# Shaping a minibinder against a Leptospira DinB family protein

The target is a DinB family protein from Leptospira, possibly a single domain of it: MPNLFEENEILLSEGITLLEVLPDSLYHPAGNENLSSVGEHFRHIIEHYQMFFQGMSCGYIDYDNRKRNVKLETNRAFAIETLSSISLELQQNGIPEGQILVSQNYNPDFPKPVLSSTIERELMFLVSHTVHHYAIIAMILKGYGFSVPIRFGYSPATLYAKQFSTT

The starting design is a 78-residue minibinder: SFEFIERYLENFQRRYGGSDDPRIQALIELLQELFEFFSDMDEEDWELFDEGTLRNYLQFEIENNPNFAGLSFDEIFQ

Backbone model:
């Protein structure tokens, strides 16, 4: 069975495969700034992995301390390059399980907490987080009529459509 | 927030909830699944999802999924 580093790597490979066949015009569509874009979701995913690896080096992950990189959102080729680099880090990591501190804003009415976690728990979070964003990406692309691979992200929209397909 | 999905489901059920049409029942189920899926997401993730994206998706599904053959997105969600 794949370990959690391998599970995350497989998930990012699915994203890279999608982006390799996606036209640039569907990654960051011009024209309607009120519509979410595939690029915004990939930037958000990528930045979480970047914060995870940055935090592993110092024992403290702050998922909210992301520096928004507009190039990740607007440049499909750069997103592929960055995902590929993260995928290689996931493959090369034999990092032992262990404790790590995590900060993430739960409730804006209270100070941002610093909580104890483990590397394995955070890798499980990254899987769940990425799958949810893949579901939204699938909805965006279907709305443009793009044929999304059947098993991409296991989105409810993809699974629901298959359940109601009668032949 | 995912409030617009909830409004779509509630409004649709109010107008069509008594229907025996299997296409209408399938659409109720789709909206329920979307509501449940998005109710599990963090608020930050919701900020990257918008009503226009939902409408585009629903229009595509209604126009292209055989389970909804003959339904009109504009008549249903005007």
């Amino acid at each position: 069975m794949p370990n959690l580093f391998e599970e995350n790597e497989i998930l990012l490979s699915e994203g890279i495969t999608l982006l390799e066949v996606l036209p640039d015009s569907l990654y960051h569509p011009a024209g309607n700034e009120n519509l979410s874009s595939v690029g915004e979701h990939f930037r958000h995913i990528i930045e979480h992995y970047q914060m995870f690896f940055q935090g592993m080096s110092c024992g403290y992950i702050d998922y909210d301390n992301r520096k928004r990189n507009v190039k990740l959102e607007t440049n499909r080729a750069f997103a592929i390059e960055t995902l590929s680099s993260i995928s290689l880090e996931l493959q090369q990591n034999g990092i032992p399980e262990g404790q790590i501190l995590v900060s993430q804003n739960y409730n804006p009415d209270f100070p941002k907490p610093v909580l104890s976690s483990t590397i394995e728990r955070e890798l499980m979070f990254l899987v769940s987080h990425t799958v949810h964003h893949y579901a939204i990406i699938a909805m965006i692309l279907k709305g443009y009529g793009f044929s999304v691979p059947i098993r991409f992200g296991y989105s409810p929209a993809t699974l629901y459509a298959k359940q109601f397909s009668t032949t | 927030s995912f409030e617009f999905i909830e409004r779509y489901l509630e409004n649709f059920q109010r107008r069509y909830g008594g229907s025996d049409d299997p296409r209408i029942q399938a659409l109720i189920e789709l909206l329920q699944e979307l509501f449940e899926f998005f109710s599990d997401m963090d608020e930050e993730d919701w900020e990257l999802f918008d009503e226009g994206t939902l409408r585009n998706y629903l229009q595509f599904e209604i126009e292209n999924n055989p389970n909804f053959a003959g339904l009109s997105f504009d008549e249903i969600f005007q």

The target site includes a helical stretch from His129 to Gly143, the nearby Pro156 and Tyr160, and a polar patch around Ser36, His41 and His44. The binder meets it with helices 2, 3 and 4 and their adjoining loops. All structures and binding effects here come from computation, with nothing measured. Each trial modifies the running best and is compared with it.

## Helix 2 and its neighbours

Trial 1. What does F37D+F49V+F60Y do? Binder Phe37, in helix 2, rests on target His132, Ala135 and Pro156. Its loop residue Phe49 covers target Ile136 and Met139, and Phe60, in helix 4, meets target Lys142 and Gly145.

Result: The predicted effect is strongly negative, with no reliable binding arrangement. Putting a charge on a largely nonpolar surface while shrinking Phe49 may be responsible, but the substitutions cannot be separated.

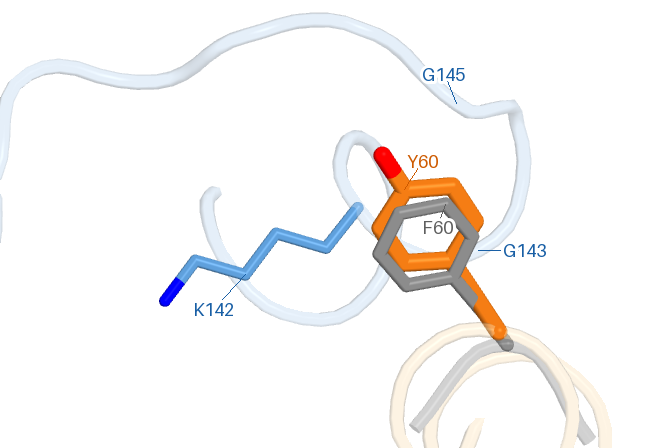
F60Y beside Lys142, Gly143 and Gly145, with the old side chain gray, the new one orange and target residues blue. The close-ups each come from a single predicted structure, whose polar contacts are dashed; the text counts only contacts that most of the models share.

Trial 2. How does L30I+F37L+L48T fare? Besides Phe37, this replaces binder Leu30 (helix 2), against target Tyr160, and Leu48 (helix 3), which touches target His41 and His44 and makes backbone hydrogen bonds to Ser36 and His41.

Result: It comes out behind in the prediction. Thr48 adds a hydrogen bond to target His41, but Ile30 leaves Tyr160 and Leu37 misses Pro156. Lost packing probably outweighs the polar gain.

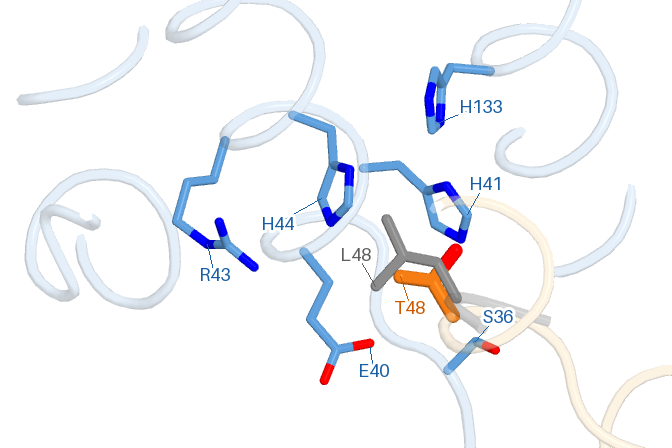
L48T with target Ser36, His41 and His44.

Trial 3. What about F37N alone, replacing the ring over target His132, Ala135 and Pro156 with an amide?

Result: The modelled interface deteriorates. Asn37 only grazes target His132 and Thr158. Binder Glu33 gains a salt bridge to target Lys162, while Glu61 loses one to Lys142. A small polar group seems unable to replace the ring's broad contact.

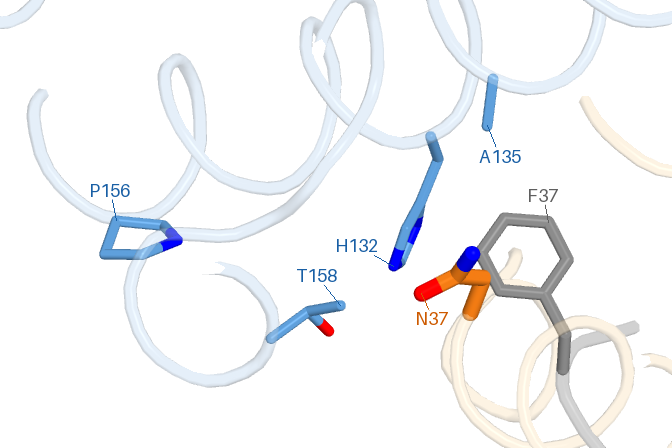
F37N with target His132, Ala135, Pro156 and Thr158.

Trial 4. What happens when L30V shortens the binder side chain against target Tyr160?

Result: It is predicted to be tolerated, without real gain. Val30 still touches Tyr160, so leucine's extra length appears unnecessary. The starting design remains the running best.

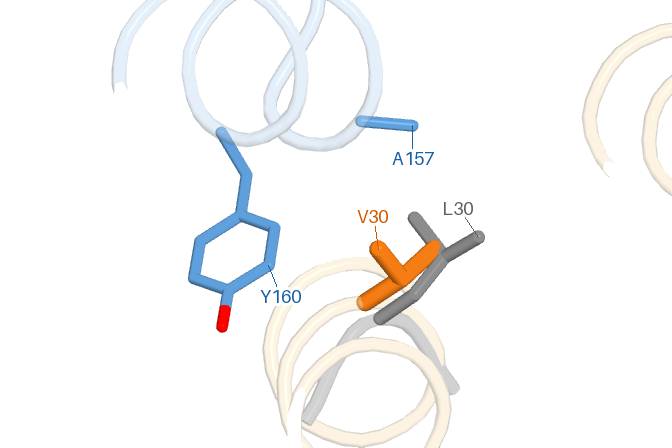
L30V near target Ala157 and Tyr160.

## The faces along target His132 to Lys142

Trial 5. What follows from Y57F? Binder Tyr57, in helix 4, lies against target Met139, Lys142 and Ala157.

Result: The design is predicted to bind far better and becomes the running best. Phe57 keeps Met139 and Lys142, though not Ala157. Binder Phe37 gains target Val131 and a backbone hydrogen bond to His132, which Phe38 now touches too. Removing a hydroxyl that is costly to bury may let the whole face seat more closely.

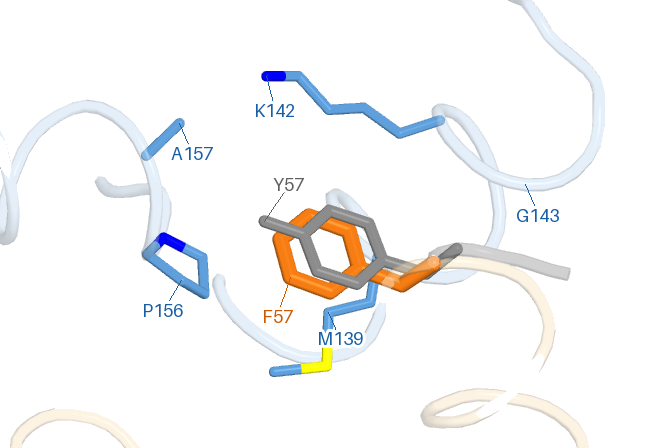
Y57F with target Met139, Lys142, Pro156 and Ala157.

Trial 6. How does D42H+F49Y+F60M compare? Binder loop residue Asp42 brushes target Gln104 and Phe125, Phe49 covers Ile136 and Met139, and Phe60 meets Lys142 and Gly145.

Result: The combination is predicted to be damaging. His42 hydrogen-bonds to target Gln104 and touches Tyr106, Tyr49 keeps the same partners, and Met60 meets Lys142 and Gly143. These contacts do not explain the decline.

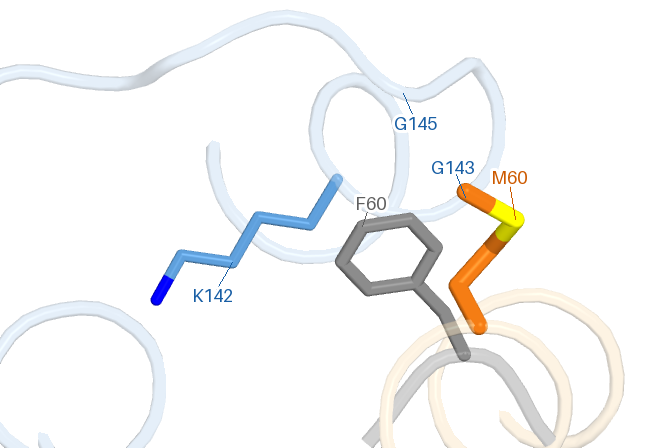
F60M beside target Lys142, Gly143 and Gly145.

Trial 7. What does L30M do, placing a more flexible chain where binder Leu30 meets target Tyr160?

Result: The prediction is essentially unchanged, and Leu30 stays. Met30 also reaches Tyr160, suggesting some latitude in shape here.

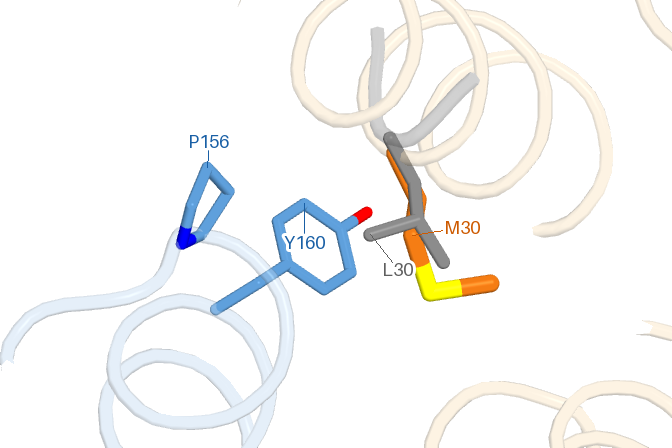
L30M near target Pro156 and Tyr160.

Trial 8. What is the effect of F37R+N56Y? Binder Phe37 now covers target Val131, His132 and Ala135, while Asn56, in helix 4, skims Leu35 and Gly143.

Result: The variant falls far behind in the prediction, with no dependable placement on the target. Arginine's charge probably suits Phe37's nonpolar seat poorly, though Tyr56 could contribute.

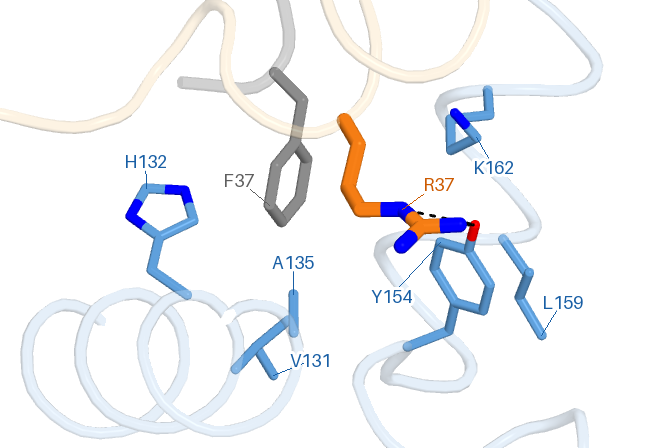
F37R with target Val131, His132, Ala135 and Leu159.

Trial 9. How does G18D+E33D+F37M turn out? Alongside Phe37, it changes binder Gly18, a loop residue without a stable target partner, and Glu33, in helix 2 against target Phe164.

Result: It is predicted to bind much worse. The binder shifts, neither aspartate holds a contact, and Met37 retains only target Ala135. Hydrophobicity alone may be insufficient at position 37, although the aspartates cloud that inference.

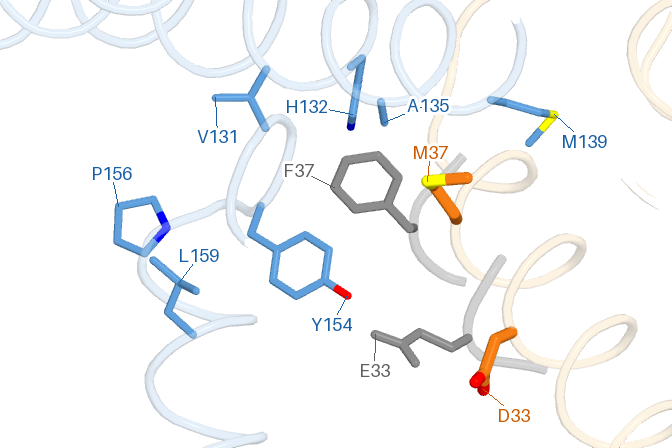
F37M and E33D, shown with target Val131, His132, Ala135 and Pro156.

Trial 10. What comes of A26V+E61Y? Binder Ala26, in helix 2, lightly touches target Tyr160, and Glu61, in helix 4, forms a salt bridge with Lys142.

Result: The predicted effect is negative. Val26 reaches target Phe164 and Tyr61 lies against Tyr160, but this packing apparently fails to repay the lost charge pair.

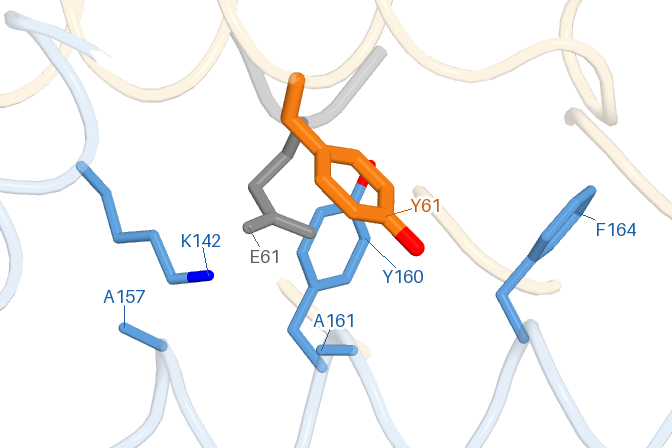
E61Y with target Lys142, Tyr160 and Phe164.

Trial 11. What if F57I puts a branched aliphatic chain where the binder's ring meets target Met139 and Lys142?

Result: The modelled interface deteriorates sharply. Ile57 touches only Met139, and the contacts that binder Phe37 and Phe38 gained in trial 5 disappear. Together with tyrosine's showing, this suggests the position needs a flat ring without a polar tip.

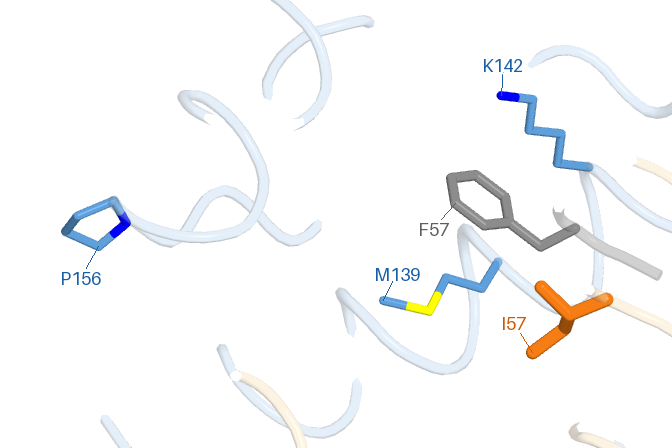
F57I with target Met139, Lys142 and Pro156.

## The flanks around target Tyr160, Leu35 and His44

Trial 12. What does E33F+G52E bring? Binder Glu33 touches target Phe164, and Gly52, in helix 4, hardly reaches Leu35.

Result: The pair is predicted to be advantageous and joins Y57F in the running best. Phe33 spreads across target Pro156, Leu159, Tyr160 and Gln163, while Glu52 leans on Leu35. Binder Glu29 gains a hydrogen bond to Tyr160 as Leu30 loses contact with it. The ring plausibly suits this mostly nonpolar patch, and glutamate favors a helix more than glycine does, so either could help.

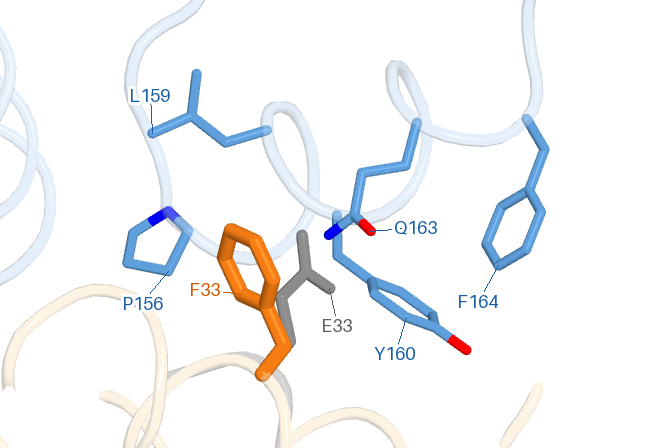
E33F with target Pro156, Leu159, Tyr160, Gln163 and Phe164.

Trial 13. How does E29A+L48M+D50S perform? Binder Glu29, in helix 2, hydrogen-bonds to target Tyr160, and Leu48 lies against Ser36, His41 and His44. The binder's loop residue Asp50 touches target Leu35 and hydrogen-bonds to the Ser36 backbone.

Result: Predicted binding stays about level, and nothing is kept. Met48 adds target Glu40, His133 and a backbone hydrogen bond to Ser36. Ala29 touches Tyr160, but both it and Ser50 lose their predecessors' hydrogen bonds. Gains and losses may cancel.

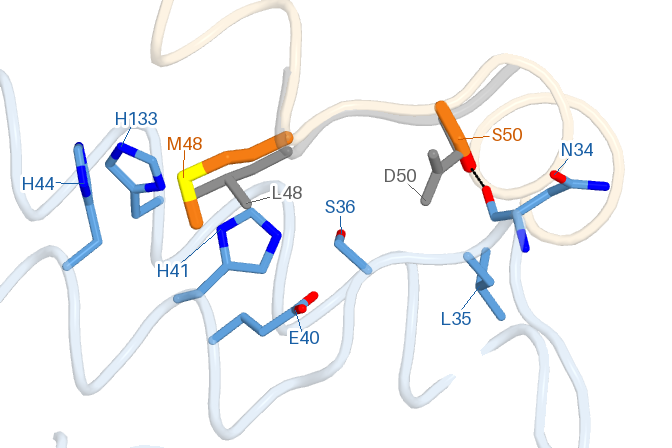
L48M and D50S with target Leu35, Ser36, Glu40, His41 and His44.

Trial 14. What about L48M+F60Y+I62V? Binder Leu48 again starts against target Ser36, His41 and His44. In helix 4, Phe60 touches target Lys142, and Ile62 has no lasting target contact.

Result: This comes out ahead in the prediction and becomes the running best. Met48 reaches target Glu40 and restores the backbone hydrogen bond to Ser36. Tyr60 keeps Lys142, and Val62 remains off the interface. Methionine's reach is a plausible cause, but no trial tests it alone.

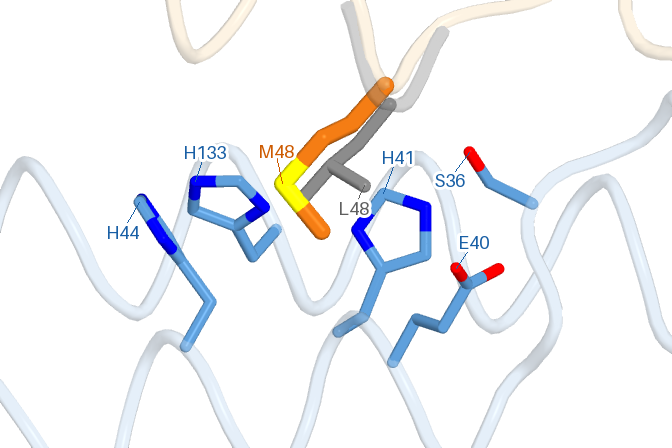
L48M with target Ser36, Glu40, His41 and His44.

Trial 15. What does E44K+F57D+E61D do? Binder Glu44, in helix 3, touches target His44 and pairs with Arg66, close to the like-charged Asp64. Binder Phe57 covers target Met139, Lys142 and Pro156, and Glu61 pairs with Lys142.

Result: It is predicted to be severely damaging, and no trustworthy complex emerges. Lys44 could repel target Arg66, Asp57 trades a packed ring for a charge, and Asp61 may fall short of Lys142.

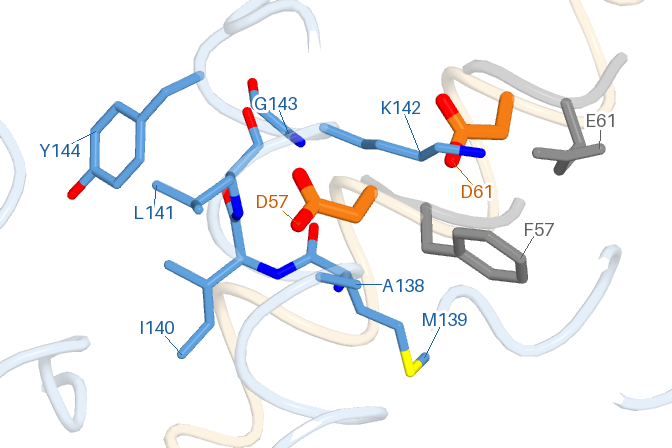
F57D and E61D, with the variant laid onto the earlier design's pose, near target Met139, Lys142 and Gly143.

## What the target wants

The best design, from trial 14, carries E33F+G52E+L48M+Y57F+F60Y+I62V. It is predicted to bind far better than the start, with a confidently modelled interface: SFEFIERYLENFQRRYGGSDDPRIQALIELLQFLFEFFSDMDEEDWEMFDEETLRNFLQYEVENNPNFAGLSFDEIFQ

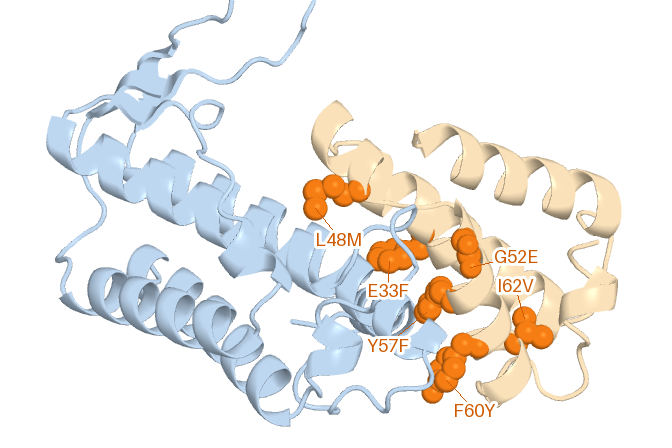
The whole final complex, with the target pale blue, the binder pale orange and side chains that differ from the start as orange spheres.

The predictions favor an aromatic core: binder Phe37 over target Val131, His132 and Ala135, and Phe57 against Met139 and Lys142. Single substitutions support both. Binder Phe38, Met41 and Phe49 extend the nonpolar cover across target Ile136 and its neighbours, though none is tested alone.

On the flanks, the favored combinations put a ring at binder position 33, facing target Pro156 to Gln163, and a long, flexible chain at 48, facing Glu40, His41 and His44. They retain binder Glu44 and Glu61 opposite target Arg66 and Lys142, Asp45 hydrogen-bonded to the target's histidines, and Asp50 at Ser36. Binder position 30 accepts valine or methionine.

The predictions argue against polar, charged or aliphatic replacements at binder positions 37 and 57, including tyrosine at 57. More tentatively, they discourage trading a salt bridge for extra packing at the edge.